# Reading the interface between a minibinder and an AAA ATPase domain

Let's begin with a lysine, the next-to-last residue of our target, an AAA ATPase central domain protein from Bacteroidota. Our 91-residue minibinder meets this lysine in two ways, hydrogen bonding to its backbone and resting an aspartate against it.

Here is the target: MNFKINSNRILFHGPAGGEKKQTVALLGKELGREVHQVELSKVISKYIGETEKNLKRLFAEAEEKGWILFFDEADALFGKRTEIKDAHDKYANQEVSCLLQLMDTHKGMVILATKKKSNIDTAFVRRFNSVLKF

And here is the starting binder: NDEIVEVDISGLHFSEENIEEIEEMGGKMSKIYIGIHLVFFLPKKERKKELKKLIKFVEKEVKKKPFKKKSLKKTILKQVKKLKKELKKLQ

Modelled complex:
């Protein structure tokens, strides 16, 4: 059975576990594409503007190489709120805006995983074509 | 921009031991595993059609196969019940 999959922006939500990773691996195998799991600690930077540069480089490489991008722990980047105490919190909103723009124009597949859908701003959830509860 | 497709696939689960046996058996068992996990990525109209095909295929193959472990057969039959429940939601 060969499925034609036409979703490019996919949100996984549900408890932590191996099933999300297994599903992404199967999807990559079915589509003949490498899965690149994104380590957010390597992308997120405390230096102003550097997270946006890292994201732009990542998406450019993913398009060039035909990767499926898998953000396994999106909760840390895309949570609804933190109390705003300094300029760093202001730049977190810019980072999310940058990611949304990159996702909208990305030609490959992007999969984000979160433990709870409620951890993600409703406006952000609307950007996904498919939402799977595990 | 089509409507967001949201599907609850909680409970569609295969243990590491089950996955290992599926890989050893290969062929049609691998297709069952893939189909059970990926059918829900299809648009609603296509999903209904493919669920009908998948359920029939799985039930036929489960009857034929000499499983090493009863846990894999039980898991597949449990997943078939879930697939049938999802198919009813589309009718």
């Amino acid at each position: 059975m060969n499925f034609k999959i036409n979703s490019n922006r996919i949100l996984f939500h549900g408890p932590a576990g191996g099933e999300k990773k297994q599903t992404v691996a199967l999807l990559g195998k079915e589509l003949g594409r490498e899965v690149h799991q994104v380590e957010l600690s390597k992308v997120i930077s405390k230096y102003i503007g550097e997270t946006e540069k890292n994201l732009k480089r990542l998406f450019a490489e993913a398009e060039e190489k035909g990767w499926i991008l898998f953000f396994d722990e999106a909760d840390a980047l895309f949570g609804k709120r933190t109390e705003i105490k300094d300029a760093h919190d202001k730049y977190a909103n810019q980072e999310v805006s940058c990611l949304l723009q990159l996702m909208d124009t990305h030609k490959g597949m992007v999969i984000l995983a979160t433990k709870k859908k409620s951890n993600i701003d409703t406006a952000f959830v609307r950007r996904f074509n498919s939402v799977l509860k595990f | 921009n089509d409507e967001i497709v949201e599907v609850d696939i909680s409970g569609l689960h295969f243990s590491e031991e089950n996955i290992e046996e599926i890989e050893e058996m290969g062929g049609k068992m691998s297709k069952i595993y893939i189909g059970i996990h990926l059918v829900f990525f299809l648009p609603k109209k296509e999903r209904k059609k493919e669920l009908k095909k998948l359920i029939k295929f799985v039930e036929k193959e489960v009857k034929k196969k000499p499983f090493k472990k009863k846990s894999l057969k039980k898991t597949i039959l449990k997943q078939v019940k879930k697939l049938k429940k999802e198919l009813k939601k589309l009718q």

Every structure and outcome I describe comes from computation, and none from experiment.

That lysine is target Lys133. The binder's first strand and the following loop pair with the target segment from Val131 to Lys133. Binder helix 2 lies against the target helix bearing Leu26, Leu27 and Glu30, while helices 2 and 3 meet the target's N-terminal loop around Met1 and Phe3. Each design is made from the best one so far, which I call the reference, and is compared with it. All substitutions are in the binder.

## The strand and helix 2

We start with D8E, in the first strand. In this variant, predicted recognition of the target is poorer. Binder Asp8 rests against target Lys133, and glutamate keeps the charge while adding a methylene group. The new complex cannot be modelled reliably, so I can't say what becomes of that contact. We keep Asp8.

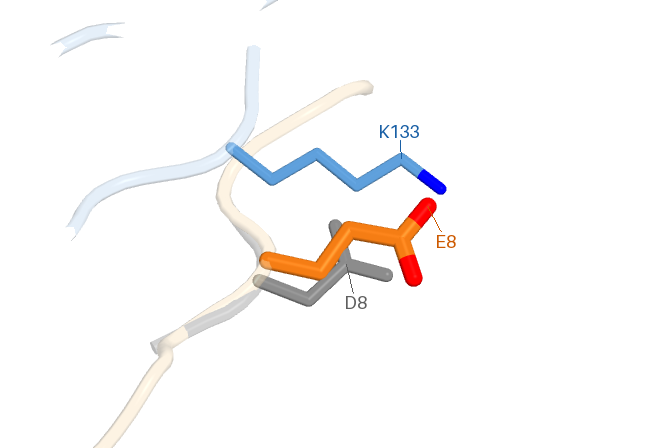
D8E beside target Lys133, with the old side chain in gray, the new one in orange and the target residue in blue. These views use one predicted model apiece and draw its polar contacts as dashes; some don't hold up in repeat predictions, and the text doesn't count them.

Assuming the binder acquires V5D, just before the strand, and S30N, in helix 2, the complex is expected to be more stable. Binder Val5 only grazes target Ser130 and Val131, and Asp5 grazes just Val131. Binder position 30 has no lasting partner either way. These contacts don't explain the gain, and neither substitution can claim it alone. Both enter the reference.

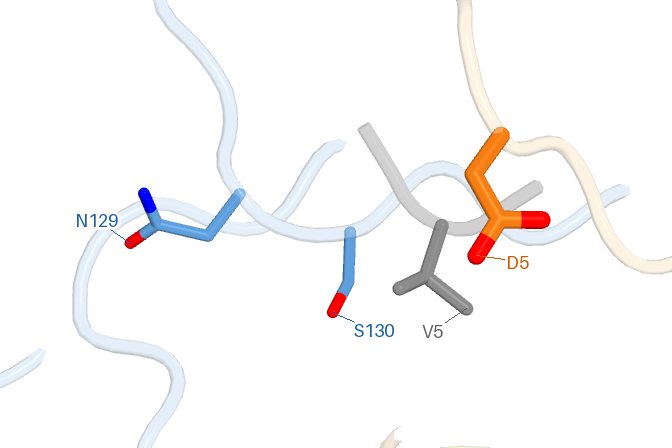
V5D, shown with target Asn129 and Ser130.

Next come K31M and F40K, both in helix 2; relative to the reference, predicted binding deteriorates sharply. Binder Lys31 brushes target Met1, and binder Phe40 brushes target Leu132, but the variant yields no trustworthy arrangement of the complex. Putting a charge in place of an aromatic ring might unsettle the binder's own packing, though we can't separate the two changes. Neither is kept.

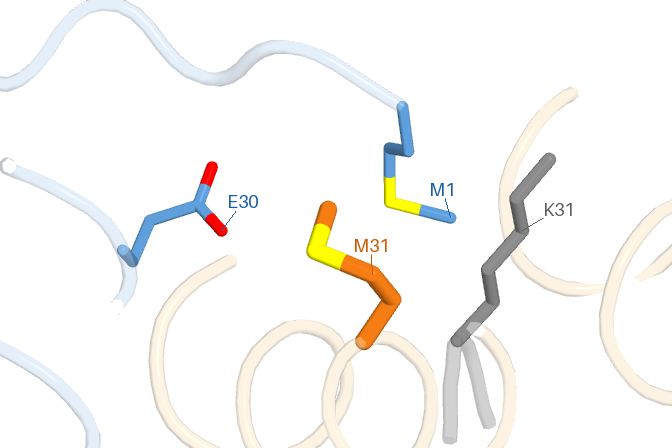
K31M, shown with target Met1 and Glu30.

For V39Y with F40L, in the same helix, our model estimates diminished binding. Binder Val39 sits against target Phe3, whereas neither Tyr39 nor Leu40 holds on to the target. The binder shifts. Its Asn30 now meets target Leu26, and its Lys31 hydrogen bonds to the backbone of target Met1 and forms a salt bridge with target Glu30. Meanwhile, binder Ile4, Ser10 and His37 let go of target Val125, Phe134 and Leu26, respectively. Tyrosine may be too bulky here, although F40L could share the blame. The reference stands.

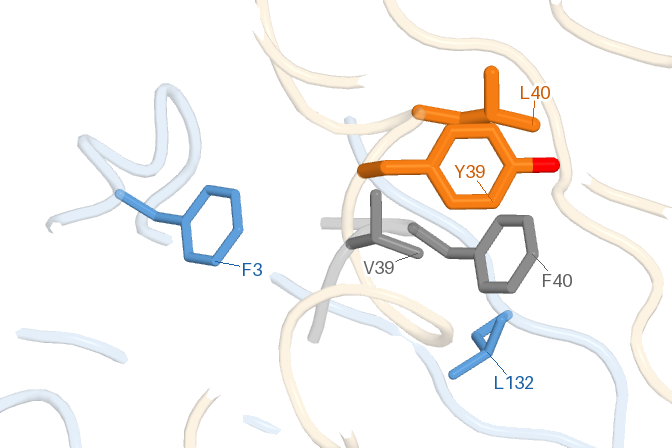
V39Y and F40L, shown with target Phe3 and Leu132.

With H37Q, also in helix 2, interaction with the target is predicted to be favoured. Binder Gln37 leans on target Leu26 as the histidine does, and its neighbours gain contacts: binder Ile34 with target Glu30, and binder Leu38 with target Leu26. My inference is that a flexible amide lets the helices settle together more easily than a rigid ring does. Gln37 joins the reference.

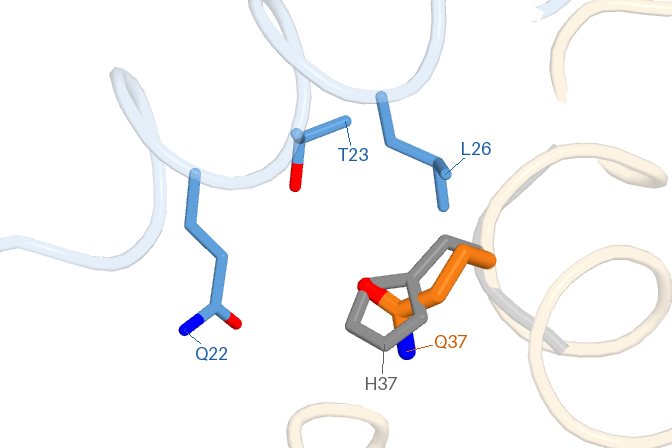
H37Q, shown with target Gln22, Thr23 and Leu26.

## The helices around the target's N-terminal loop

Here's my read on E50I, in helix 3: probably no real difference in predicted affinity. Binder Glu50 has no persistent target contact in the current reference, while Ile50 reaches target Met1. Two nonpolar side chains suit each other, but a chain terminus may be too mobile to reward the pairing. We stay with Glu50.

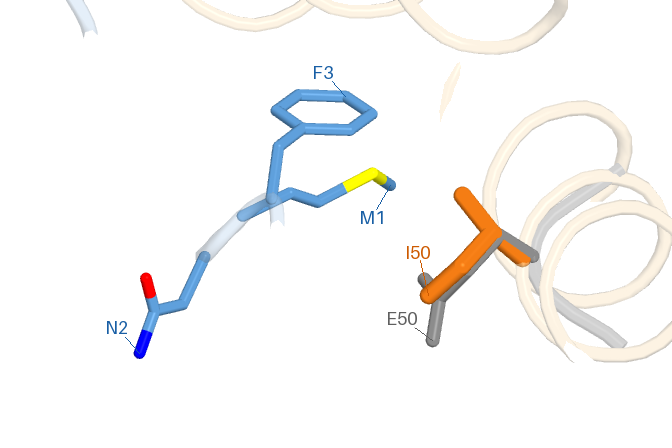
E50I, shown with target Met1, Asn2 and Phe3.

In the E50D variant, modelled recognition of the target is about the same. The shorter acid, like the glutamate, finds no regular partner, although binder Pro43 picks up target Asn6. Taken with the isoleucine, this suggests that binder position 50 tolerates changes in both length and charge. The reference is unchanged.

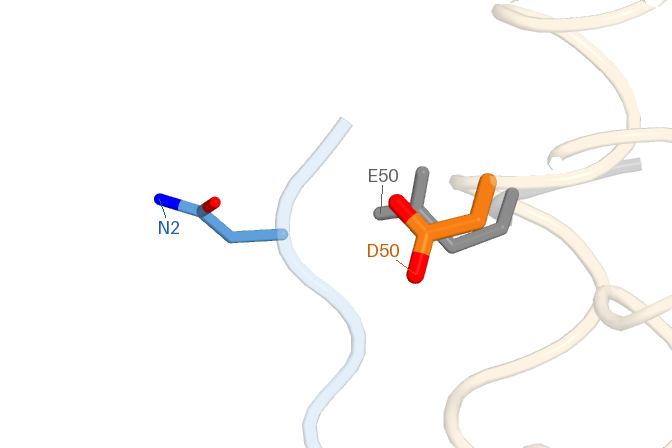
E50D, shown with target Asn2.

If the binder acquires L38V, in helix 2, we expect a less stable complex. Binder Leu38 nestles among target Phe3, Leu26, Leu27 and Glu30, and Val38 has the very same neighbours, so no lost partner accounts for the result. Valine is shorter and less at home in a helix, and it plausibly fills this largely nonpolar space less well. Leu38 stays.

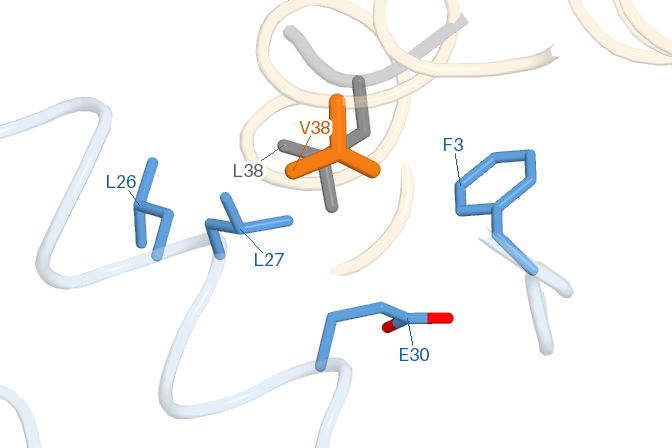
L38V, shown with target Phe3, Leu26, Leu27 and Glu30.

## The strand and the binder's loops

Now D8K, in the strand; against the reference, computed binding deteriorates greatly. Binder Lys8 still lies against target Lys133, and binder His13 even gains a hydrogen bond to target Glu19. But a positive side chain now stands where a negative one faced the target's lysine, so repulsion is a likely contributor. We keep the aspartate.

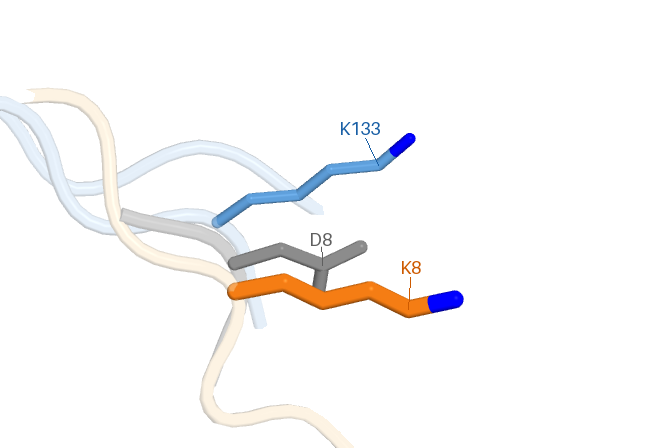
D8K, shown with target Lys133.

Our model estimates that E6Q, in the same strand, leaves binding essentially unchanged. Binder Glu6 forms a salt bridge with target Lys117, hydrogen bonds to target His13 and touches target Val131. Gln6 keeps the Val131 contact, loses the histidine and holds Lys117 through a hydrogen bond. A new backbone hydrogen bond between binder Asp5 and target Asn129 may offset the losses. Glu6 remains in the reference.

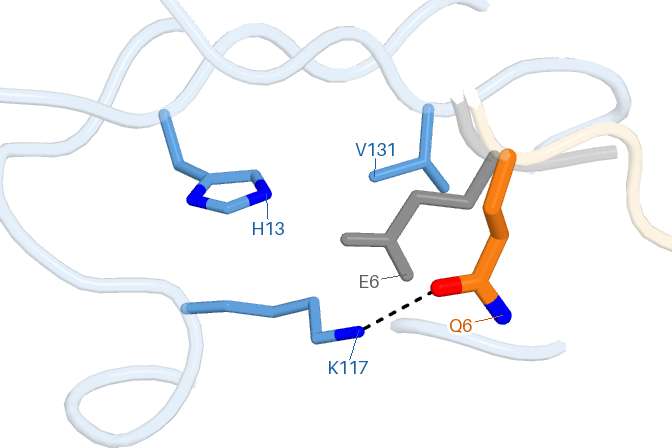
E6Q, shown with target His13, Lys117 and Val131.

With S10A and F14M, in the loop after the strand, the modelled interaction is disfavoured. Binder position 10 keeps its backbone hydrogen bond to target Lys133, and binder position 14 skims target Gln22 before and after. The contacts leave this loss unexplained. Removing either the hydroxyl or the ring might alter the loop's preferred shape. Both substitutions are dropped.

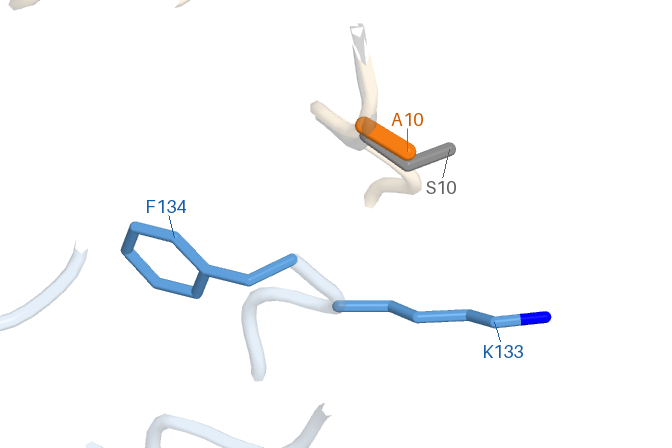
S10A, shown with target Lys133 and Phe134.

My read on L42V, in the loop after helix 2, is a probable gain in predicted affinity. Binder Leu42 and Val42 both press against target Phe3, so the partner doesn't tell us why. Perhaps the compact side chain fits more comfortably beside that ring, and in a loop, valine's reluctance to form helices should matter little. Val42 is carried into the reference.

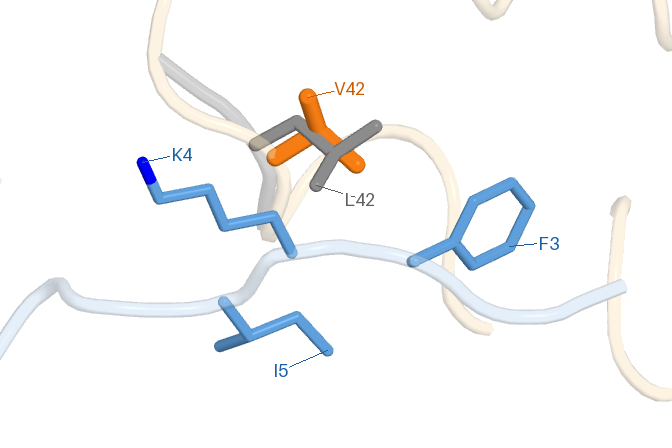
L42V, shown with target Phe3, Lys4 and Ile5.

In the D5Y variant, altered just ahead of the strand, predicted recognition is poorer. Binder Asp5 by now makes a backbone hydrogen bond to target Val131, and Tyr5 preserves it. Binder Val7 also gains target Leu132, and binder Pro43 gains target Asn6, so the contacts offer no explanation. Since valine also gave way to aspartate here, albeit in a paired change, this position may prefer a small polar residue. Asp5 stays.

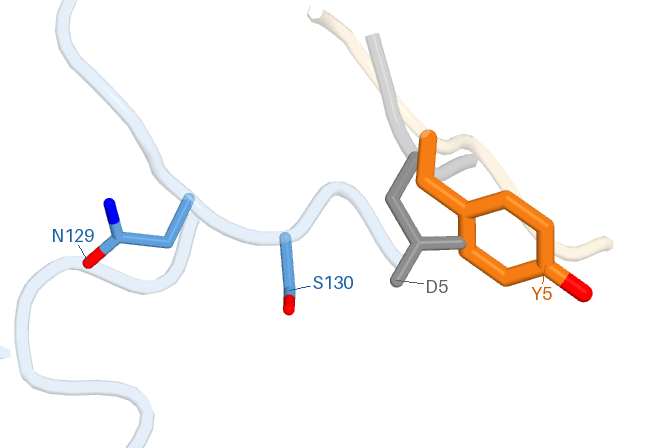
D5Y, shown with target Asn129 and Ser130.

## Around the rim of the interface

Assuming the binder takes on Y33F and I34K, in helix 2, the complex is predicted to be about as stable as before. Binder Phe33 covers target Leu26 as the tyrosine does, suggesting that the hydroxyl is dispensable. Binder Lys34 keeps the isoleucine's contact with target Glu30 and adds a salt bridge. Surface charge pairs often earn little because water already solvates them well, though the two substitutions could also cancel. Neither is adopted.

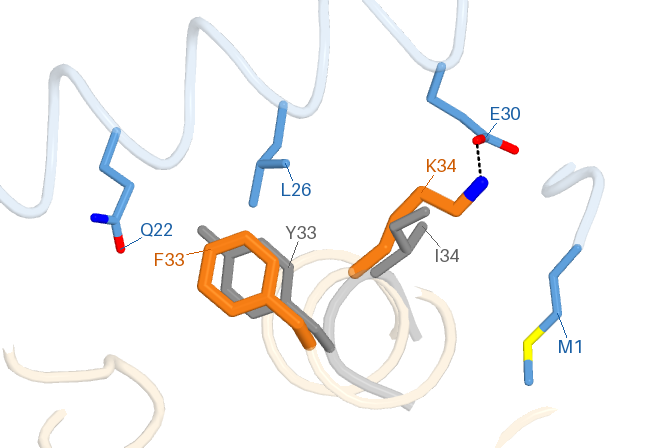
Y33F and I34K, shown with target Met1, Gln22, Leu26 and Glu30.

Now F57M, in helix 3; relative to the reference, computed binding persists much as it is. Binder Phe57 and Met57 both lie against target Met1. That flexible side chain seems to accept either a ring or another nonpolar chain as its neighbour. We retain Phe57.

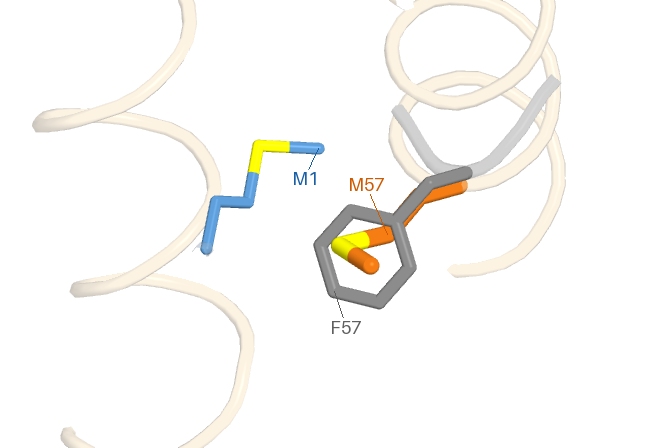
F57M, shown with target Met1.

Our model estimates that D8Q, in the strand, greatly diminishes binding. In this reference, binder Asp8 forms a salt bridge with target Lys133. Gln8 still touches the lysine but has no charge to pair with it, and binder Ile4 loses target Val125. Charge probably matters, yet glutamate also falls short, so I infer that aspartate's short reach matters too. Asp8 is retained.

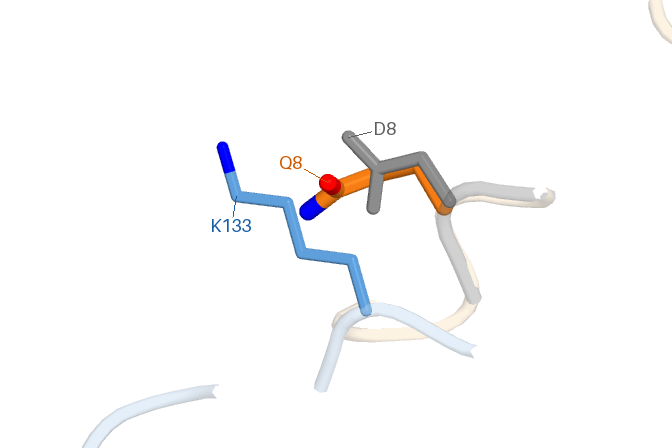
D8Q, shown with target Lys133.

With H13Y, in the loop after the strand, and L54F, in helix 3, interaction is predicted to be disfavoured. Binder Tyr13 stays against target Glu19, and binder Phe54 adds target Phe3 to the leucine's contact with Met1. However, binder Ile34, Leu38 and Glu50 come away from target Glu30, Leu26 and Phe3, respectively. The extra bulk may nudge the helices off the target, but we can't assign that to one substitution. Neither is kept.

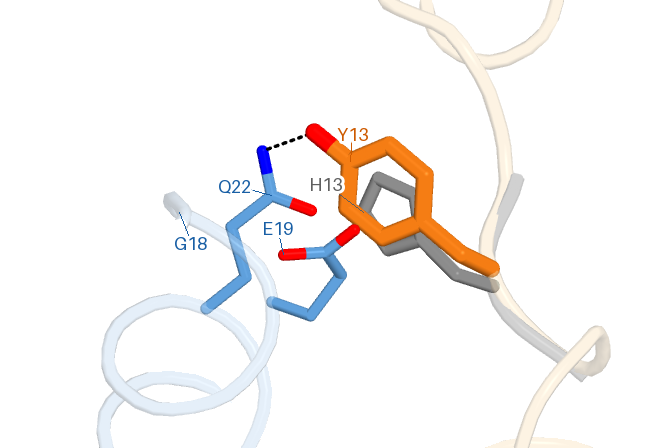
H13Y, shown with target Gly18, Glu19 and Gln22.

## The whole interface

The best design overall carries V5D, S30N, H37Q and L42V. It is predicted to bind far better than the starting binder, and its interface is modelled with confidence.

Here is its sequence: NDEIDEVDISGLHFSEENIEEIEEMGGKMNKIYIGIQLVFFVPKKERKKELKKLIKFVEKEVKKKPFKKKSLKKTILKQVKKLKKELKKLQ

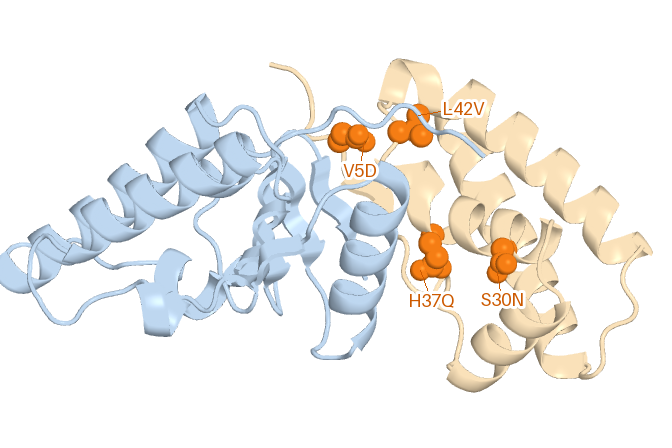
The whole final complex, with the target in pale blue, the binder in pale orange and the side chains that differ from the start as orange spheres.

So what does this target want from a binder? The predictions favour backbone pairing between binder positions 5 to 10 and target Val131 and Lys133, with binder Ile4 and Ile9 supplying nonpolar contacts on either side. The clearest side-chain preference is aspartate at binder position 8, facing target Lys133: a longer acid does worse, and glutamine or lysine far worse. Binder position 6 accepts an acid or an amide toward target Lys117, and position 5 prefers aspartate to tyrosine.

On helix 2, the predictions favour a well-fitted nonpolar face. Binder Phe41, which is never varied, sits among target Ile5, Ile10, Phe12, Thr23, Leu27 and Leu132. Around it, the preferred binder residues are leucine at 38, glutamine at 37 beside target Leu26, and valine at 42 beside target Phe3. Binder positions 50 and 57 appear tolerant, as do 33 and 34 when changed together.

The predictions argue against shortening binder Leu38 and, on the evidence of paired substitutions only, against disturbing Lys31, Val39 and Phe40, altering Ser10 and Phe14, or enlarging His13 and Leu54. They also give no automatic reward for an added contact, favouring side chains whose size and charge fit while the strand and helices stay seated on the target.